# Minibinder mutations at the interface with a Streptomyces SseB-domain protein

The target, a Streptomyces SseB protein N-terminal domain-containing protein (possibly one domain of it): MSLADEVAAAHAGDPNPAALVGEFRRTPVLIPLVNDSLMTAELSGIRWLYAFSDEQELARFAVSRGAAPETELSYARAVGARLLDVVIPAIEGPAGVVLDAGSEQGMVFPPVSGIVPDSVAIDLTEPGKADSRPDAPVAGGAA

The starting minibinder, 63 residues long: SPPNKISVREAFKRAAQVLAKLAPKWGELSPEKRRAIINFLRYISPYTEEAEKVLKEFEKAEQ

Folding the sequences together gives this model.
């Protein structure tokens, strides 16, 4: 079963969180670059790294942000495991991944145990702040 | 310096080309999948003529 299959199942009301994380970890994704930096956004004290399943999902997001047909999109390629295990821990403060932002097939990977390394999982390292964060990320809905 | 760049137009052209390959089995797709494909093609059709062409083909098949 692929990442796309696990994401689709989750949106249909049949999520398998462990399988979803596992498929994400082995799936190559596109990470947009802006002036040599990773594209991120902050929401409620968590920094969200943007990632896209393919060039079409990246372009769809860019268009929602006002991109023209001629707009060039720059990105790095990495498997999800590299994002979760290497990139996220290098980001200052709590960070997660948003996959396919703006798509009905999008998914959020928050900085919690079972998803990111325990050393940066906010439910393990910042228990008080875990209570003050949004309960759940947007469940992959269009944003 | 590998090309990790793509224009919006080229990205959507490639997506339309992939979706066009579903034409022989269009009727085997669920109604939900057919609707999603048409909605996506409508969304990207302003950006490339390829998407507009494929959209018209699938809209005709849906009737």
């Amino acid at each position: 079963m692929s990442l796309a299959d696990e994401v689709a199942a989750a949106h249909a009301g049949d999520p398998n969180p462990a399988a979803l994380v596992g498929e994400f970890r082995r799936t190559p994704v596109l990470i947009p670059l802006v002036n040599d930096s990773l594209m991120t956004a902050e929401l409620s004290g968590i920094r969200w790294l943007y990632a896209f399943s393919d060039e079409q999902e990246l372009a769809r997001f860019a268009v929602s942000r006002g991109a023209a047909p001629e707009t060039e999109l720059s990105y790095a390629r990495a498997v999800g495991a590299r994002l979760l295990d290497v990139v996220i821990p290098a980001i200052e403060g709590p960070a997660g991944v948003v996959l396919d932002a703006g798509s009905e097939q999008g998914m959020v990977f928050p900085p919690v145990s079972g998803i990111v390394p325990d050393s940066v999982a906010i439910d393990l390292t910042e228990p008080g702040k875990a209570d003050s964060r949004p309960d759940a990320p947007v469940a992959g809905g269009a944003a | 310096s590998p090309p990790n760049k793509i224009s919006v137009r080229e990205a959507f052209k490639r997506a339309a080309q992939v979706l066009a390959k579903l034409a022989p089995k269009w009727g085997e797709l669920s109604p939900e999948k057919r609707r999603a494909i048409i909605n996506f093609l409508r969304y990207i059709s302003p950006y490339t003529e390829e998407a507009e062409k494929v959209l018209k083909e699938f809209e005709k098949a849906e009737q």

The site comprised a target strand (Glu72 to Tyr75), the preceding loop (Ala67 to Thr71) and a helix (Glu55 to Val63). Binder Asn4 and Ile6 paired with the strand through backbone hydrogen bonds, Val8 and Arg9 held the loop, and the binder's first two helices covered the target helix. All structures and outcomes here reflect a computational prediction, with nothing measured at the bench. Each step mutated the current lead, the best binder up to that point, and was compared with it.

## The paired strand and neighbouring contacts

In step 1, the Lys5Leu/Ile6Ala variant was predicted to bind less tightly than the start. Binder Lys5 had rested on target Ser74, and Ile6 on target Glu55. The variant could not be placed reliably, though alanine's smaller surface and lower strand propensity may have contributed.

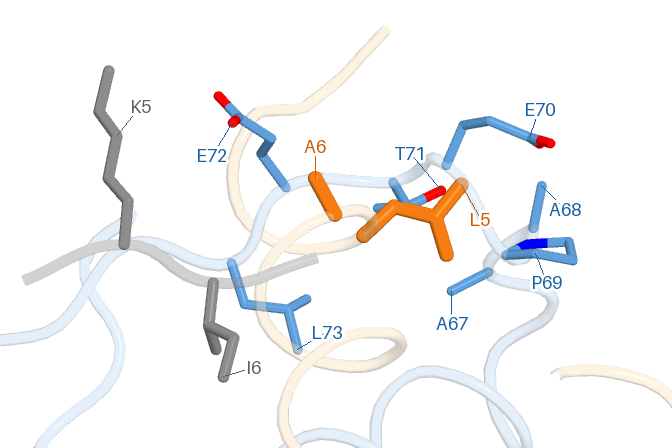
Lys5Leu and Ile6Ala with target Ala67 to Leu73, showing old side chains in gray, new ones in orange and target residues in blue. Dashes in these pictures mark polar contacts in a single prediction; the text counts only contacts that most of the models share.

Step 2, Ile6Leu/Phe12Ser, was flagged for a predicted affinity loss. Binder Phe12 had covered target Ala59, Arg60 and Val63, a patch that a small, polar serine would hardly span. No dependable pose emerged to support that explanation.

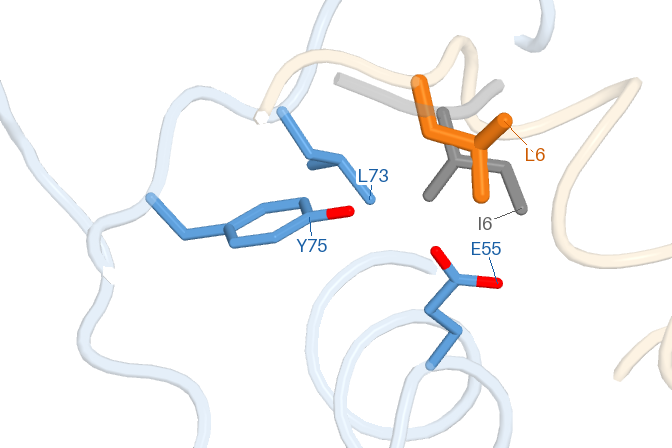
Ile6Leu with target Glu55, Leu73 and Tyr75.

For Ile6Tyr/Tyr47Trp, step 3, computed affinity was lower. Both side chains grew, one beside target Glu55 and the other where tyrosine had met target Val63 and Pro69. Crowding was plausible, but the new arrangement was uncertain.

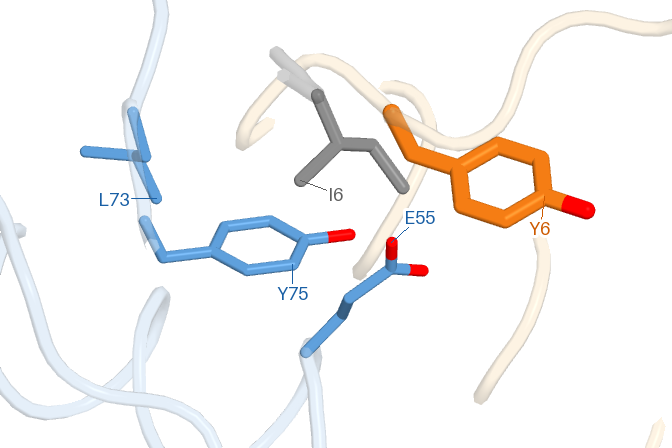
Ile6Tyr with target Glu55, Leu73 and Tyr75.

## The target loop and helix face

With Arg9Met/Tyr43Leu in step 4, modelled engagement of the target stayed about the same, and the start remained the current lead. Binder Met9 gave up the salt bridge to target Glu70 but kept the packing and backbone hydrogen bond with Pro69, suggesting that the charge was dispensable. Binder position 43 shifted from target Val63 to Arg60.

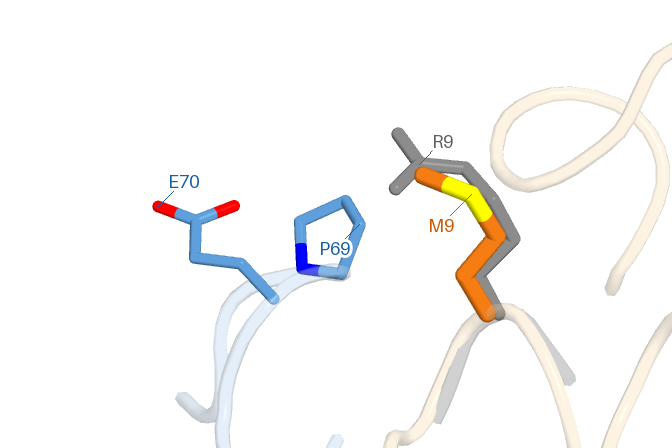
Arg9Met with target Pro69 and Glu70.

The Arg9Leu/Tyr43Val variant of step 5 was expected to bind less tightly. Shorter, branched side chains may have reached target Pro69 and Val63 less well than the originals, but without a trustworthy pose the contrast with step 4 went unexplained.

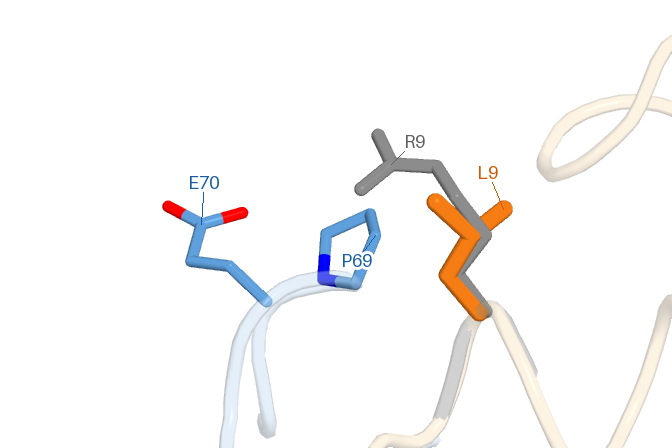
Arg9Leu with target Pro69 and Glu70.

Step 6, Ser7Thr/Val18Arg, was flagged for a large predicted affinity gain and became the current lead. Binder Ser7 had only grazed the target loop, whereas Thr7 settled against its Glu70. Binder Val18 had lacked a stable partner, whereas the longer Arg18 hydrogen-bonded to target Gln56. Threonine's extra methyl and strand preference, arginine's reach, or both could have outweighed a lost backbone bond between binder Val8 and target Pro69.

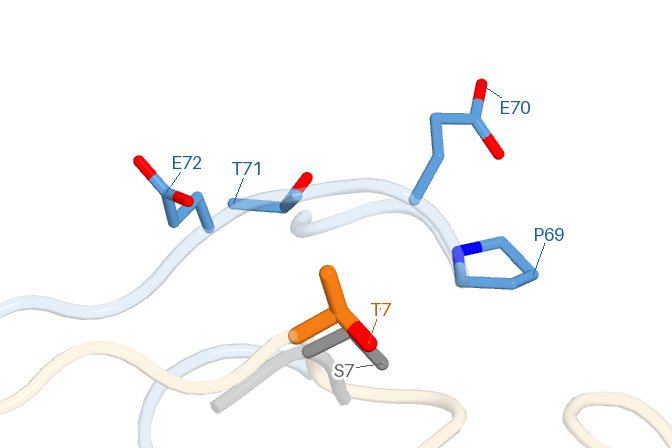
Ser7Thr with target Pro69 to Glu72.

For Arg18Met/Tyr43Glu, step 7, computed affinity was lower than the new lead's. Binder Glu43 traded packing against target Val63 for a salt bridge to Arg60, while binder Met18 lost the hydrogen bond to target Gln56. The new charge pair apparently could not offset the removal of arginine.

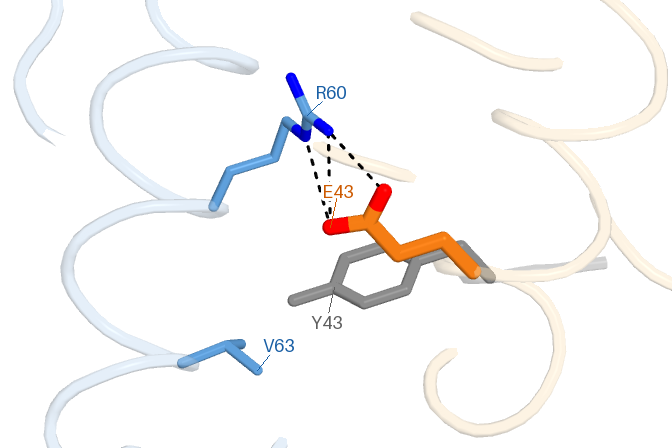
Tyr43Glu with target Arg60 and Val63.

With Ala15Ser/Arg18Phe in step 8, modelled engagement waned sharply. Binder Ser15 kept alanine's contact with target Gln56 and added a hydrogen bond, but Phe18 made no lasting contact. Bonding to that glutamine from another position seemed a poor substitute for Arg18.

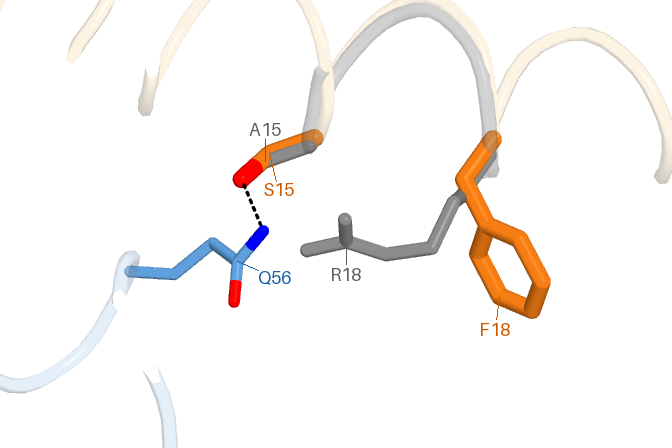
Ala15Ser and Arg18Phe with target Gln56.

The Lys5Arg/Ala15Leu variant of step 9 was predicted to bind far less tightly. In the current lead, binder Lys5 lay across target Glu72 and Ser74, and Arg5 retained only Glu72. Binder Leu15 still met target Gln56. Leucine may have suited that polar neighbour poorly, but the contacts hardly explained so large a drop.

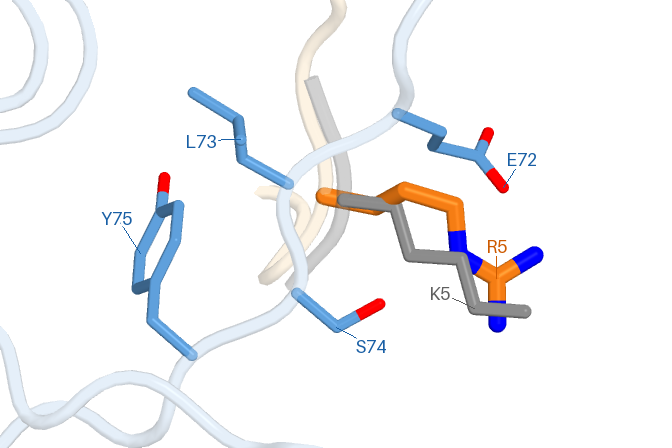
Lys5Arg with target Glu72 to Tyr75.

Step 10, Arg9Trp/Tyr47Phe, was flagged for a large predicted affinity loss. Binder Trp9 preserved the packing and backbone bond with target Pro69, and Phe47 still touched target Val63 and Pro69. These contacts offered no explanation.

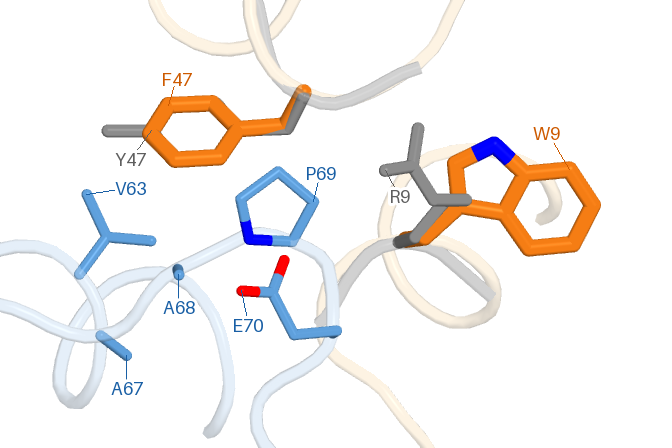
Arg9Trp and Tyr47Phe with target Val63 and Ala67 to Glu70.

For Val8Leu/Arg18Lys, step 11, computed affinity was much lower. Binder Leu8 left target Leu73 and reached Ala59, Val63 and Ala67. Meanwhile binder Ala11 came off target Glu55 and Phe12 off target Arg60, as though the added bulk had displaced the binder helix. Lys18 kept the positive charge but not the bond to target Gln56.

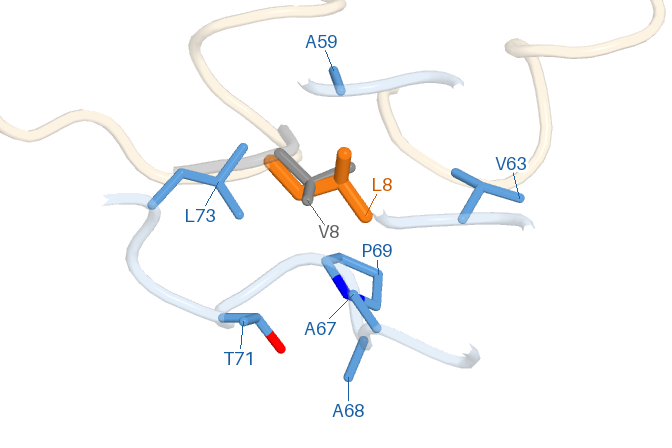
Val8Leu with target Ala59, Val63, Ala67, Pro69 and Leu73.

With Ala15Gly/Tyr47Gly in step 12, modelled engagement weakened. Binder Gly15 scarcely reached target Gln56, and Gly47 abandoned target Val63 and Pro69. Lost packing and glycine's tendency to loosen helices probably outweighed contacts gained by binder Val8 and Tyr43.

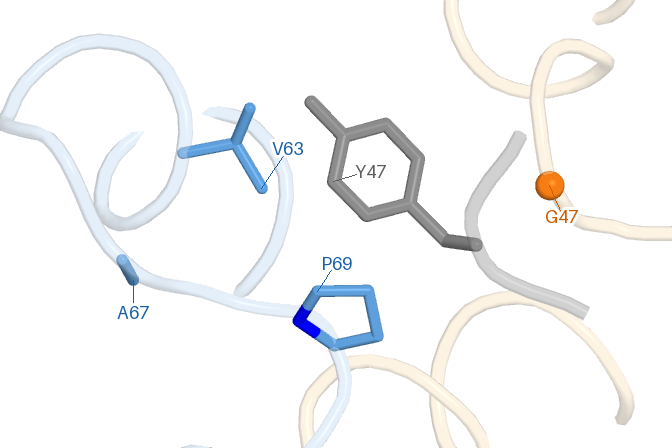
Tyr47Gly with target Val63, Ala67 and Pro69.

The Thr7Ser/Val8Trp variant of step 13 was expected to bind far less tightly. Its placement was unreliable. Tryptophan was perhaps too large for valine's seat between target Pro69 and Leu73, and serine removed the threonine that had leaned on target Glu70.

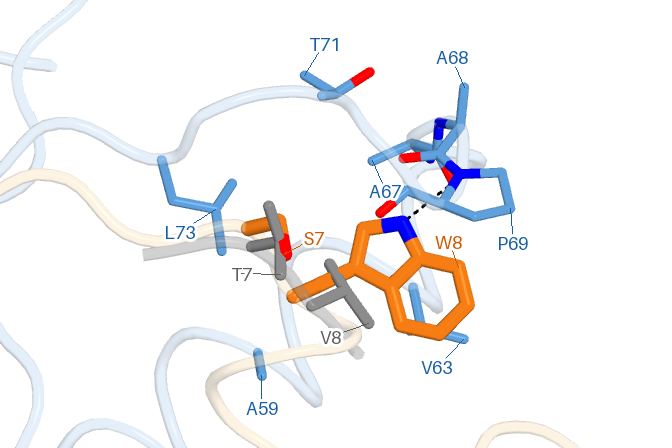
Thr7Ser and Val8Trp with target Ala59, Val63, Pro69, Thr71 and Leu73.

## The polar side of the target helix

Step 14, Arg9Thr/Arg14Val, was flagged for a large predicted affinity loss. Binder Thr9 exchanged packing against target Pro69 for an additional hydrogen bond to its backbone. Val14 could not maintain the salt bridge to target Glu55, and binder Arg18 lost its bond to target Gln56. The missing salt bridge was a plausible cause, though it was not tested separately.

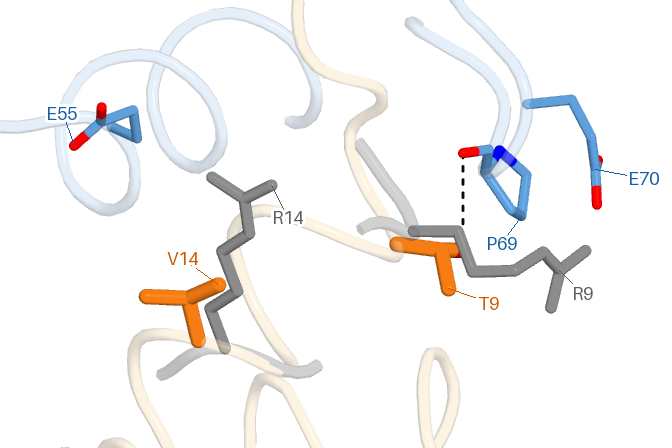
Arg9Thr and Arg14Val with target Glu55, Pro69 and Glu70.

For Ala15His/Phe40Arg, step 15, computed affinity was higher, and both mutations were carried forward. Like their predecessors, both residues touched target Gln56, whose amide may have preferred these larger or more polar neighbours. Packing also spread, with binder Val8, Phe12 and Tyr43 gaining target Ala59, Gln56 and Arg60, respectively. The gain came although binder Arg40 approached the like-charged target Arg60 and binder Arg18 lost its hydrogen bond, so that bond appeared not to be essential.

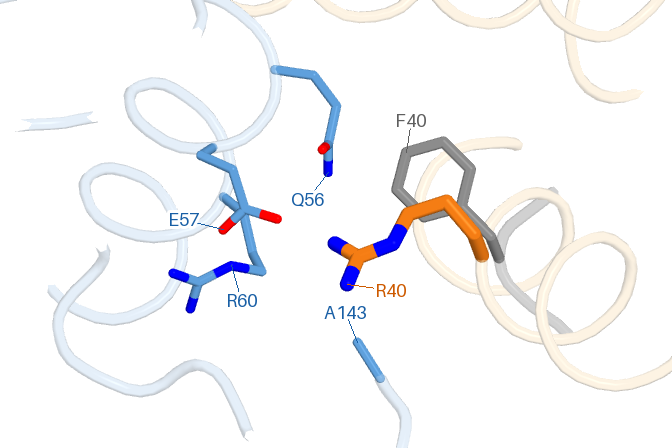
Phe40Arg with target Gln56, Glu57 and Arg60.

With Tyr43Glu/Ala61Leu in step 16, modelled engagement intensified, and the variant became the current lead. Binder Glu43 kept tyrosine's packing against target Arg60 and added a salt bridge. Binder position 61 had no persistent target contact before or after, making glutamate the likelier contributor. Tyr43Glu had also been part of the loss in step 7, where binder Arg18 was removed and Arg40 absent, so its companions probably mattered.

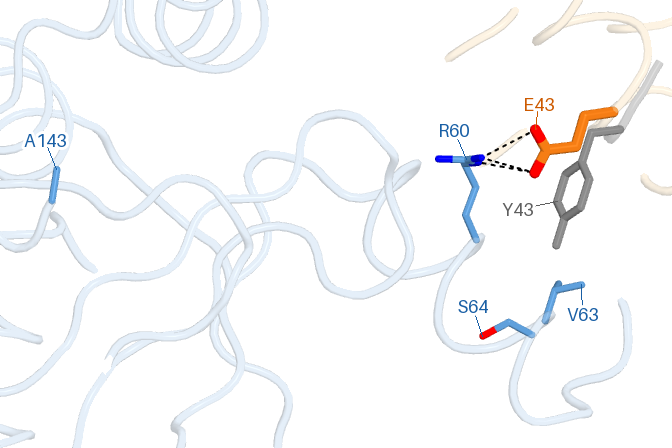
Tyr43Glu with target Arg60, Val63 and Ser64.

The Arg40Phe/Glu43Phe variant of step 17 was predicted to bind less tightly. In the current lead, binder Arg40 hydrogen-bonded to target Gln56, formed a salt bridge with Glu57 and lay against Gln56 and Arg60. Phe40 kept only the Gln56 packing. Binder Phe43 lost the salt bridge and merely brushed target Arg60 and Val63. This charged patch seemed to prefer complementary charges to aromatic rings.

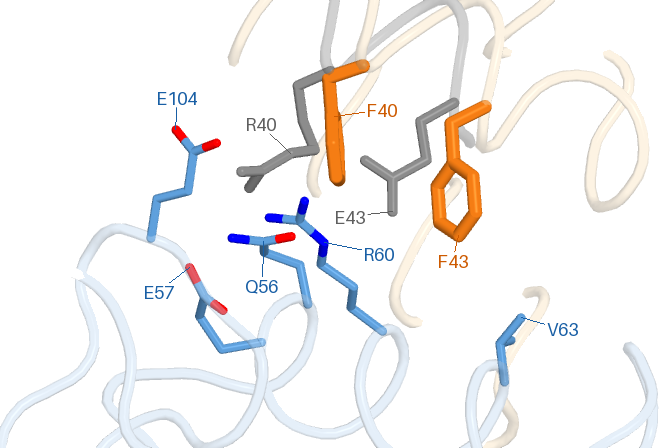
Arg40Phe and Glu43Phe with target Gln56, Glu57, Arg60 and Val63.

## The whole interface

The best design came from step 16 and was predicted to bind far better than the start. It carried Ser7Thr, Ala15His, Val18Arg, Phe40Arg, Tyr43Glu and Ala61Leu, and its interface was modelled with confidence.

Its sequence: SPPNKITVREAFKRHAQRLAKLAPKWGELSPEKRRAIINRLREISPYTEEAEKVLKEFEKLEQ

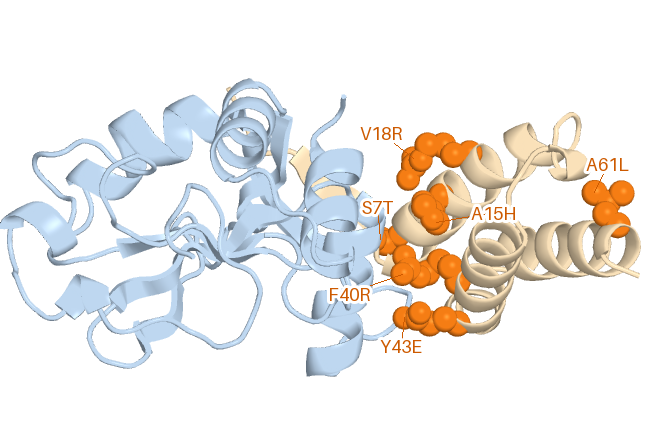
The final complex, with the target pale blue, the binder pale orange and side chains that differ from the start as orange spheres.

The predictions favored a binder whose Asn4 and Ile6 paired with the target strand and whose Thr7, compact Val8 and long, flexible residue 9 followed the target loop. Aromatic Phe12 and Tyr47 covered the surface around target Val63. Along the target helix, they favored polar partners: binder Arg14 for Glu55, His15 for Gln56, Arg40 for Gln56 and Glu57, and Glu43 for Arg60. Binder Arg18 also looked worth keeping despite its lack of a stable final contact, since every variant that replaced it fared worse.

The predictions disfavored variants that replaced Ile6, enlarged Val8, stripped down positions 12, 14 or 47, or put phenylalanines at 40 and 43. Because mutations always came in pairs, each preference for a single position remained an inference.